# Designing a minibinder for a Zhongshania cupin protein

The target is a cupin domain-containing protein from Zhongshania.

Target sequence: MMTKHQIATECLVLGPDQSATPVSVSPSLYQDLDLRFNDFKQHNLVALHHFDSDWQRWEIHPHGEEMVMLLEGEITVVLETPFGEQCQKLSSAGDYVVIPRNTWHTARTNTLAKVLFITPGEGTQHRAGE

Starting minibinder: EEEELSEEEEEEIKEIIKEYYENIMKKGYGFGGAAVFNPSSFAYLILAYLKKKFSGVSFELVLEFYEELLEKLRL

Predicted structure:
């Protein structure tokens, strides 16, 4: 029986066997994801987040590409490259980018934005922003 | 409309907020790793879980408790 889910309150895990598994948000979410899904090797997490200011950290996903899709508001996705920062502004619902693997990135906004992510979580690292 | 939270419920909510924060700081990746550094983003992330457990919890209360946590950690 097919059941209805809400991306605002549940995540969806996409597995290497093409499975799609809803997961409820909880205080132990990331520990549970690692335990249930083989340290998130070859998995993607589909999740919705809200932002109303610049991210304070940079992220890197060494083992996959990340989709970042705007659903409401606006954001600027920023990549760190050997040639400096590369920016892409998302301003219409449905605008999206694919962030290359192993690329430091962050996002900037001054308004409330709703953003959908498909994240290859294995090995993700964070770094302070400046 | 809004039910009042007991002191016990408020303390439980604060413990849940702290647990979530620590889990994200230790193991966070992708979308969630950035959210802990934006209080409204964090409050929004956990609010759905808290509303399932507590009938009196609001976004503003979660934001207040999370900002209290962040202030203590800076010390």
């Amino acid at each position: 029986m097919m059941t209805k889910h809400q991306i605002a309150t549940e995540c969806l895990v996409l597995g290497p066997d093409q499975s799609a598994t809803p997961v409820s948000v909880s205080p132990s979410l990331y520990q549970d994801l690692d335990l249930r899904f083989n340290d998130f090797k070859q998995h993607n997490l589909v999740a919705l987040h809200h932002f109303d200011s610049d991210w304070q950290r940079w992220e890197i996903h060494p083992h996959g590409e990340e989709m970042v899709m705007l659903l409401e508001g606006e954001i600027t996705v920023v990549l760190e490259t050997p040639f400096g920062e590369q920016c892409q502004k998302l301003s219409s619902a449905g605008d999206y980018v694919v962030i290359p693997r192993n690329t430091w990135h962050t996002a900037r906004t001054n308004t409330l934005a709703k953003v959908l992510f498909i994240t290859p979580g294995e090995g993700t690292q964070h770094r302070a922003g400046e | 409309e809004e039910e009042e939270l007991s002191e016990e419920e408020e303390e439980e909510i604060k413990e849940i907020i702290k647990e979530y924060y620590e889990n994200i700081m230790k193991k966070g990746y992708g979308f969630g790793g950035a959210a802990v550094f934006n209080p409204s983003s964090f409050a929004y992330l956990i609010l759905a879980y808290l509303k399932k457990k507590f009938s009196g919890v609001s976004f503003e209360l979660v934001l207040e408790f999370y900002e209290e946590l962040l202030e203590k950690l800076r010390l």

Every structure here is a prediction, and every verdict on binding is computed from those structures rather than measured.

1. Problem: What happens when the binder's glycine 28 goes to methionine, glycine 30 to tyrosine and phenylalanine 31 to glutamine? Solution: Predicted affinity is about the same, so the starting design remains the current lead. In the binder's second helix, Gln31 hydrogen-bonds to target His49 but gives up phenylalanine's packing on target Tyr30 and Leu45. The binder's new Tyr30 covers those residues, so one ring may compensate for the other.

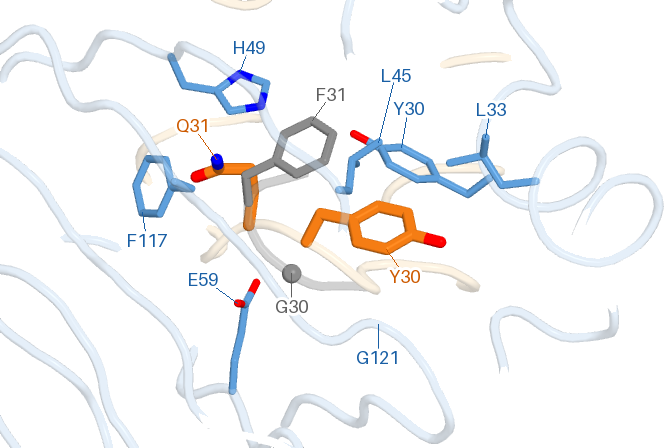
Phenylalanine 31 to glutamine and glycine 30 to tyrosine near target Tyr30, Leu45 and His49, with old side chains gray, new ones orange and target residues blue. These views use one predicted model apiece and draw its polar contacts as dashes; the description keeps to bonds found in a majority of the models.

2. Problem: What about isoleucine 16 to lysine, asparagine 23 to leucine and phenylalanine 31 to tyrosine? Solution: The design ranks about level and is set aside. The binder shifts, with its Tyr31 lying against target Leu33, Phe40 and Leu45. Meanwhile, Lys16 leaves target Pro27 and Leu23 loses the hydrogen bond to target Tyr30's backbone, so gains and losses may cancel.

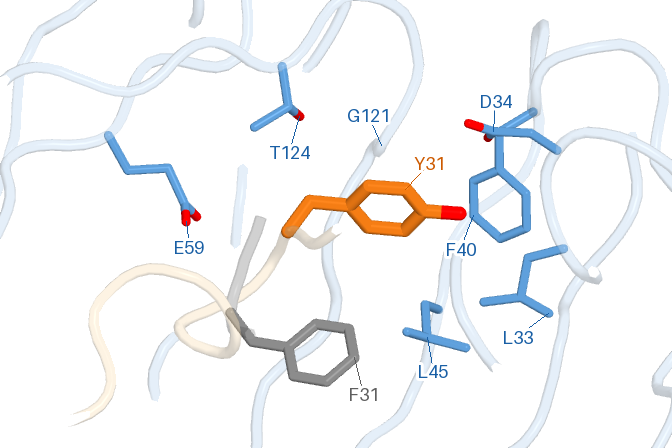
Phenylalanine 31 to tyrosine near target Leu33, Phe40 and Leu45, with the old binder overlaid on the new pose.

3. Problem: How does the binder respond to lysine 27 to histidine and serine 40 to valine? Solution: The modelled interaction gets stronger, making this the current lead. Loop residue His27 stays against target Tyr30 and Gln31 without lysine's salt bridge to Asp34. In the third helix, Val40 trades a hydrogen bond to target Asp52 for packing on target His50. Those polar links look dispensable, though neither edit can be credited alone.

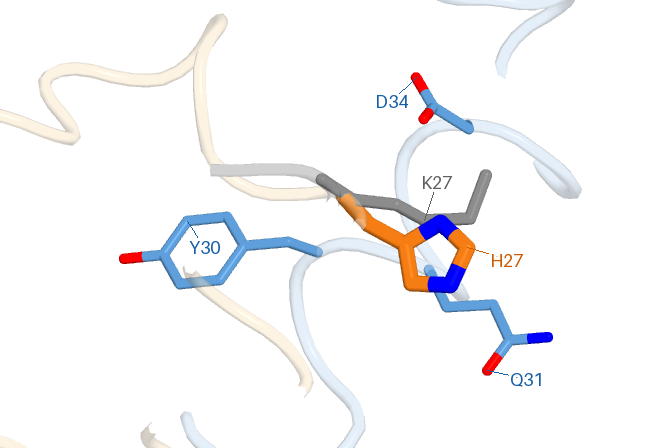
Lysine 27 to histidine beside target Tyr30, Gln31 and Asp34.

4. Problem: Does arginine 74 to glycine, in the binder's tail, matter? Solution: The ranking is essentially unchanged, and the edit is dropped. Arginine only grazes target Gln56 and glycine makes no lasting contact, so there is probably little to lose.

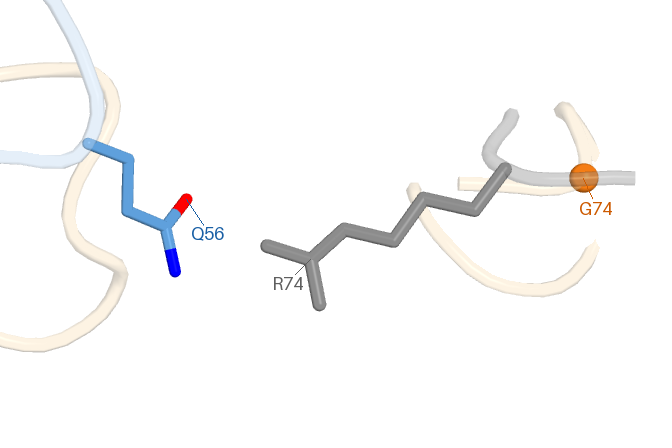
Arginine 74 to glycine near target Gln56.

5. Problem: What follows from tyrosine 20 to phenylalanine, leucine 45 to phenylalanine and arginine 74 to phenylalanine? Solution: Predicted affinity holds steady, and the current lead stays. In the first helix, Phe20 still covers target Val25 and Pro27. In the third, Phe45 reaches beyond target Val25 to Leu29 and His49, but the wider reach brings no net gain in this combination.

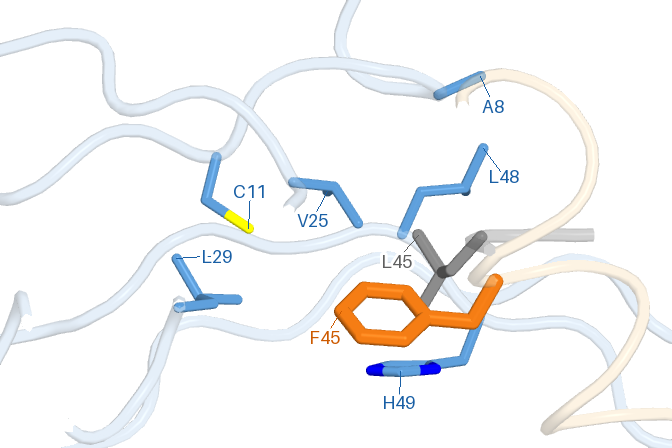
Leucine 45 to phenylalanine among target Val25, Leu29 and His49.

6. Problem: What does asparagine 23 to aspartate do in the binder's first helix? Solution: It ranks better and joins the current lead. Asparagine already hydrogen-bonds to the backbone of target Tyr30 and Gln31, and aspartate extends this to Leu29. These residues begin a target helix, where backbone NH groups lack their usual partners. A negative carboxylate probably caps that end better than a neutral amide.

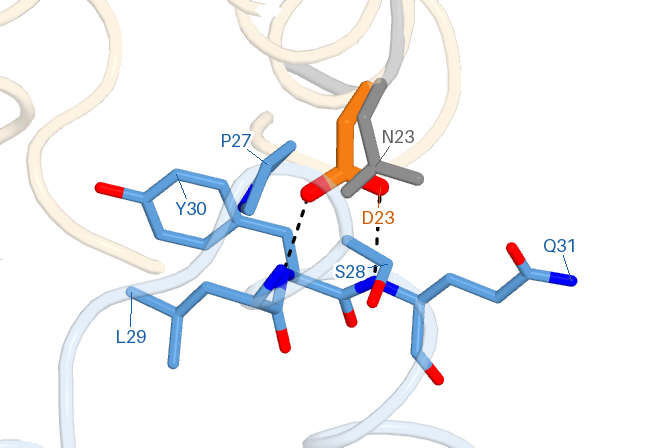
Asparagine 23 to aspartate beside target Leu29, Tyr30 and Gln31.

7. Problem: How do isoleucine 24 to leucine and serine 41 to alanine fare? Solution: The modelled interaction gets weaker, so neither is kept. Leu24 touches target Tyr30 as isoleucine does. In the third helix, however, Ala41 loses serine's hydrogen bond to target His49 and its backbone pairing with target His50. That lost grip on a target strand is the likelier cause.

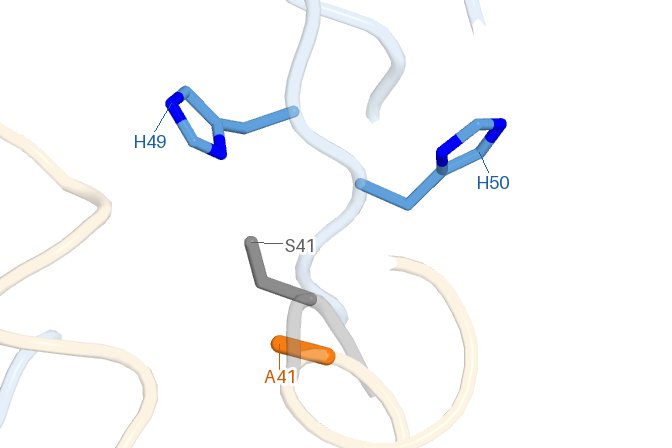
Serine 41 to alanine beside target His49 and His50.

8. Problem: What comes of tyrosine 20 to phenylalanine, glycine 33 to glutamate and alanine 34 to isoleucine? Solution: Predicted affinity is higher, and all three enter the current lead. Phe20 spreads from target Pro27 onto Val25 and Ser26. In the second helix, Glu33 hydrogen-bonds to target Tyr30 and His49, where glycine offers little. Ile34 keeps alanine's contact with target Trp55 and adds Phe51, an aromatic surface that plausibly suits a larger hydrophobic group. The individual contributions remain unresolved.

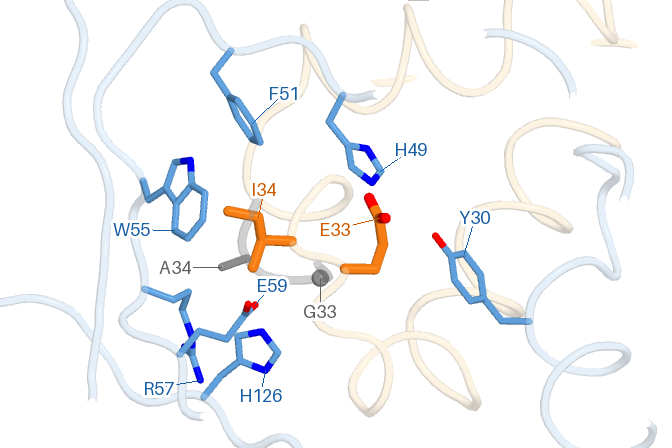
Alanine 34 to isoleucine and glycine 33 to glutamate near target Tyr30, His49, Phe51 and Trp55.

9. Problem: Where do serine 6 to threonine, glycine 32 to serine and phenylalanine 37 to histidine take the design? Solution: It underperforms in silico and is discarded. Binder position 6 stays off the interface, Ser32 meets target Tyr30, and His37 remains on target Arg57 while adding a backbone hydrogen bond to Gln56. Binder Phe31 loses target Tyr30 and Phe40, which may outweigh the additions.

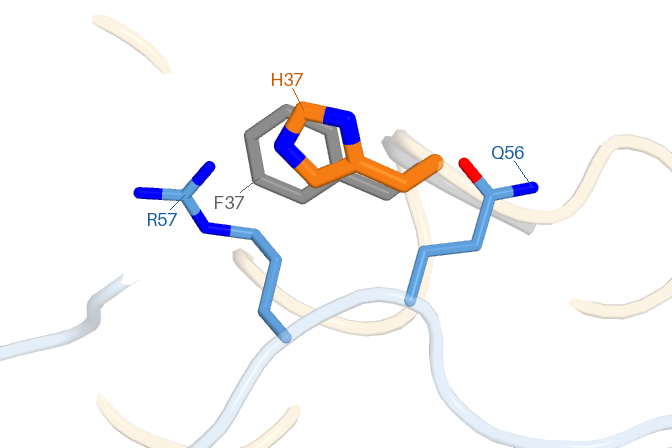
Phenylalanine 37 to histidine beside target Gln56 and Arg57.

10. Problem: What is the effect of isoleucine 34 to valine, leucine 45 to glutamate and tyrosine 49 to valine? Solution: Predicted affinity is lower, so the current lead stands. Val34 retains target Trp55 but loses Phe51 and His126. Glu45 only brushes target Val25, where leucine packs, and Val49 moves from target Ser26 and Pro27 to Val25. Smaller or charged side chains probably cover these surfaces less well.

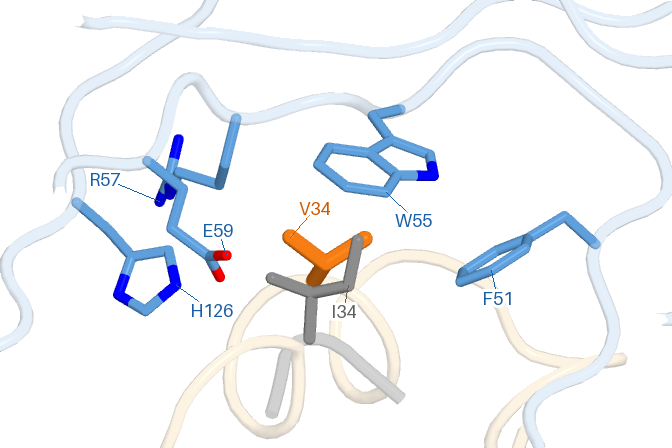
Isoleucine 34 to valine near target Phe51, Trp55 and His126.

11. Problem: What if tyrosine 29 goes to isoleucine, phenylalanine 31 to proline and leucine 75 to valine? Solution: The design ranks about the same and is not adopted. Pro31 sits against target His49, Phe117 and Thr119, vacating phenylalanine's place on target Tyr30 and Phe40. Binder Ile29 leaves target Arg57 and His126 to take that place, perhaps compensating. Binder position 75 has no stable contact either way.

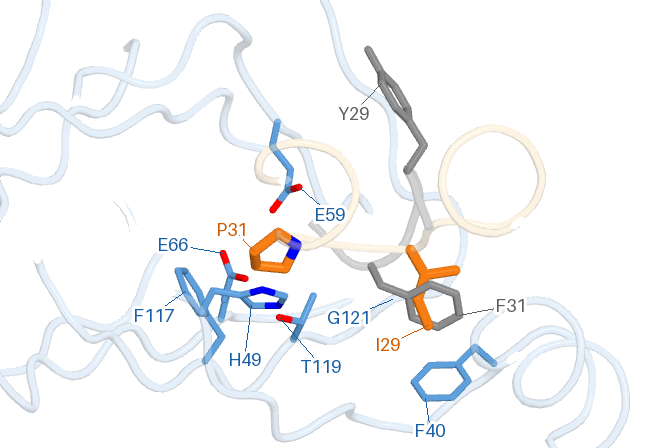
Phenylalanine 31 to proline and tyrosine 29 to isoleucine near target Phe40, His49 and Phe117, with the old binder overlaid on the new pose.

12. Problem: How do aspartate 23 to asparagine and tyrosine 44 to histidine compare with the current lead? Solution: The modelled interaction gets far weaker, and both are rejected. Asn23 loses the hydrogen bonds to the backbone of target Leu29, Tyr30 and Gln31, while His44 keeps target His50 but loses Leu112. This fits the helix-capping explanation, although the edit at 44 may share the blame.

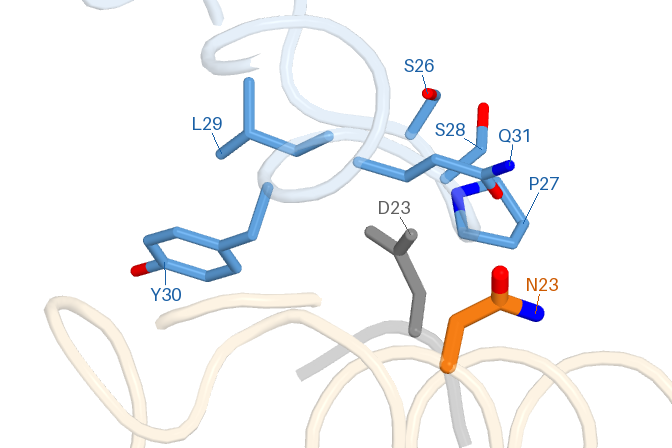
Aspartate 23 to asparagine beside target Leu29, Tyr30 and Gln31.

13. Problem: Does isoleucine 16 to leucine, in the first helix, make a difference? Solution: It ranks worse, so isoleucine stays. Both side chains merely skim target Pro27, and binder Tyr29 even gains contacts with target Leu33 and Asp34. The contacts do not explain this result.

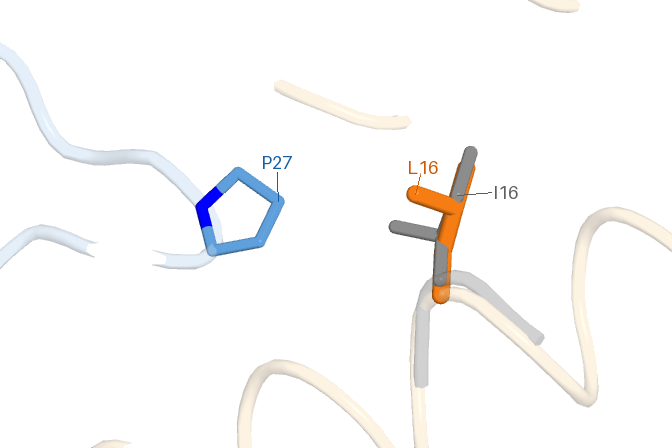
Isoleucine 16 to leucine near target Pro27.

14. Problem: What does tyrosine 29 to isoleucine do by itself? Solution: Predicted affinity is lower, and tyrosine is retained. At the start of the second helix, Tyr29 hydrogen-bonds to target Arg57 and rests on His126, whereas Ile29 finds no consistent partner. In trial 11, replacing binder Phe31 may have opened a place for it.

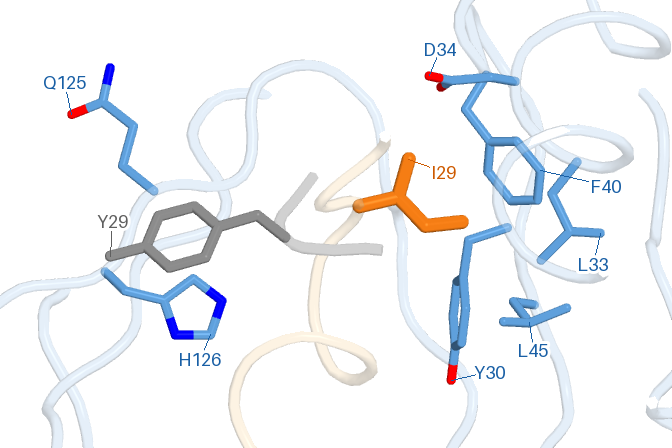
Tyrosine 29 to isoleucine near target Tyr30, Phe40 and His126.

15. Problem: And tyrosine 49 to phenylalanine, in the third helix? Solution: This edit underperforms in silico and is left out. Both rings lie on target Ser26 and Pro27. The hydroxyl is the only chemical difference, so it appears useful, but the contacts do not show why.

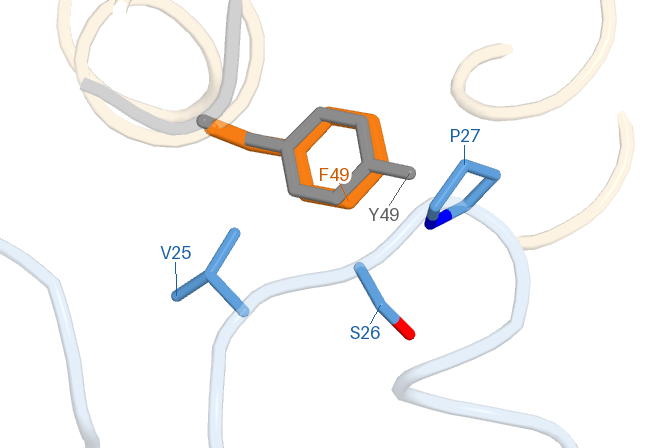
Tyrosine 49 to phenylalanine beside target Val25, Ser26 and Pro27.

16. Problem: How does aspartate 23 to tryptophan play out? Solution: The modelled interaction gets weaker, so aspartate remains. Trp23 leans on target Ser28 and Gln31 without the backbone hydrogen bonds. Its ring cannot accept them as a carboxylate does, and bulk seems a poor substitute at this helix end.

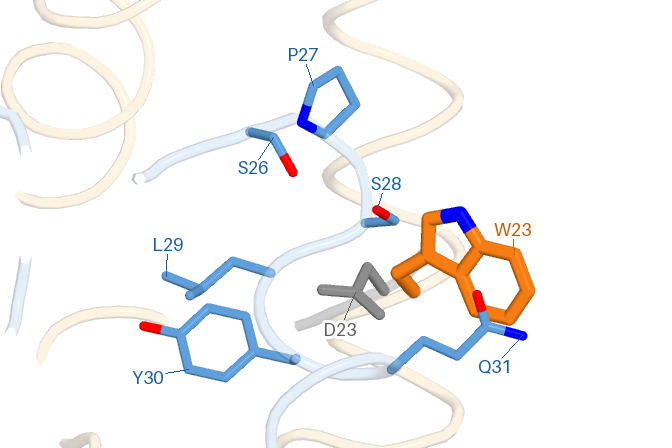
Aspartate 23 to tryptophan beside target Ser28, Leu29, Tyr30 and Gln31.

17. Problem: What results from glycine 30 to leucine, phenylalanine 31 to valine and alanine 48 to glutamine? Solution: Predicted affinity barely moves, leaving the current lead in place. Val31 touches target His49 instead of the patch around Tyr30 and Phe40. Leu30 may offset this by packing against target Leu45 and Gly121, while Gln48 keeps alanine's contact with target Thr9.

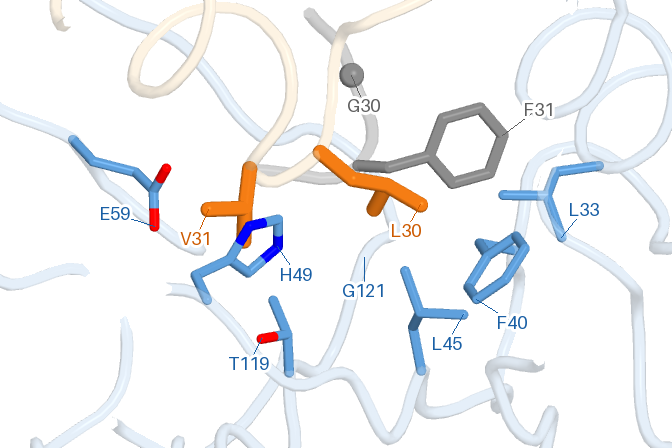
Phenylalanine 31 to valine and glycine 30 to leucine near target Phe40, Leu45 and His49, with the old binder overlaid on the new pose.

18. Problem: What about phenylalanine 20 to asparagine, glycine 28 to leucine and tyrosine 29 to phenylalanine? Solution: The design ranks far worse and goes no further. Small, polar Asn20 keeps target Pro27 but loses Val25 and Ser26, and Leu28 hardly reaches the target. Phe29 gives up the hydrogen bond to target Arg57 and moves onto Leu33 and Phe40. Losing the ring at 20 is a plausible cause, but any of the edits could contribute.

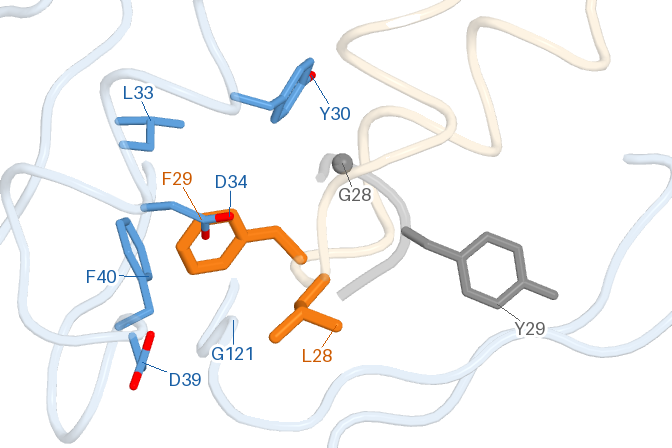
Tyrosine 29 to phenylalanine and glycine 28 to leucine near target Leu33, Asp34 and Phe40, with the old binder overlaid on the new pose.

19. Problem: How do isoleucine 24 to alanine, glycine 32 to serine and alanine 35 to isoleucine fare? Solution: The design outperforms the current lead in silico, and all three are kept. Ile35 reaches target His49 and Phe51, where alanine has no regular contact. Ala24 preserves the contact with target Tyr30, and Ser32 joins it there. Ile35's added packing is an appealing explanation, since Ser32 also appears in trial 9's lower-ranked design, but no variant isolates it.

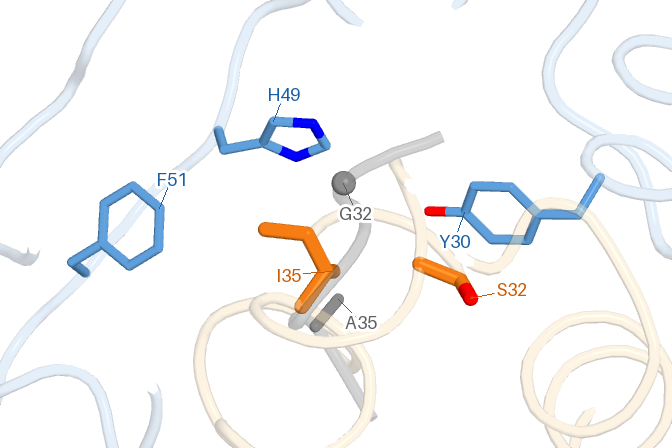
Glycine 32 to serine and alanine 35 to isoleucine near target Tyr30, His49 and Phe51, with the old binder overlaid on the new pose.

The design from trial 19 is the overall best, combining the edits from trials 3, 6, 8 and 19. It ranks far better than the start, and its interface is predicted with confidence.

Final sequence: EEEELSEEEEEEIKEIIKEFYEDAMKHGYGFSEIIVFNPVSFAYLILAYLKKKFSGVSFELVLEFYEELLEKLRL

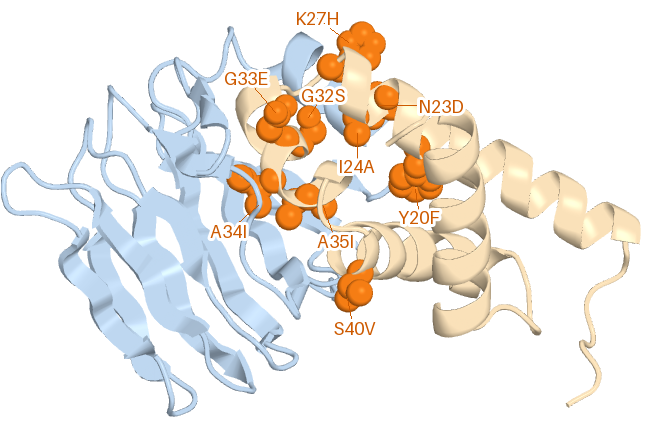
The whole final complex, with the target pale blue, the binder pale orange and side chains that differ from the start as orange spheres.

So what does this target want from a binder? The predictions most clearly favor aspartate at binder position 23, hydrogen-bonding to the backbone of target Leu29, Tyr30 and Gln31. Next to that helix end, they favor aromatic cover for target Val25, Ser26 and Pro27, supplied by binder Phe20 and Tyr49, with hydrophobic Leu45 alongside.

In the binder's second helix, the favored design places isoleucines at 34 and 35 against the surface formed by target His49, Phe51 and Trp55. Binder Phe31 covers target Tyr30 and Phe40, though it seems replaceable when a neighbor supplies hydrophobic packing. Binder Glu33 ends up in a salt bridge with target Arg57, while binder Ser41 and Tyr44 hold target His50 through a backbone hydrogen bond and ring packing. Binder His27 and Val40 add further packing. Most of these preferences rest on grouped edits and are correspondingly less certain.

Single edits show that the predictions disfavor asparagine or tryptophan at binder position 23, leucine at 16, phenylalanine at 49 and isoleucine alone at 29. More tentatively, they argue against a small polar residue at 20, a smaller side chain at 34, alanine at 41 and a negative charge at 45.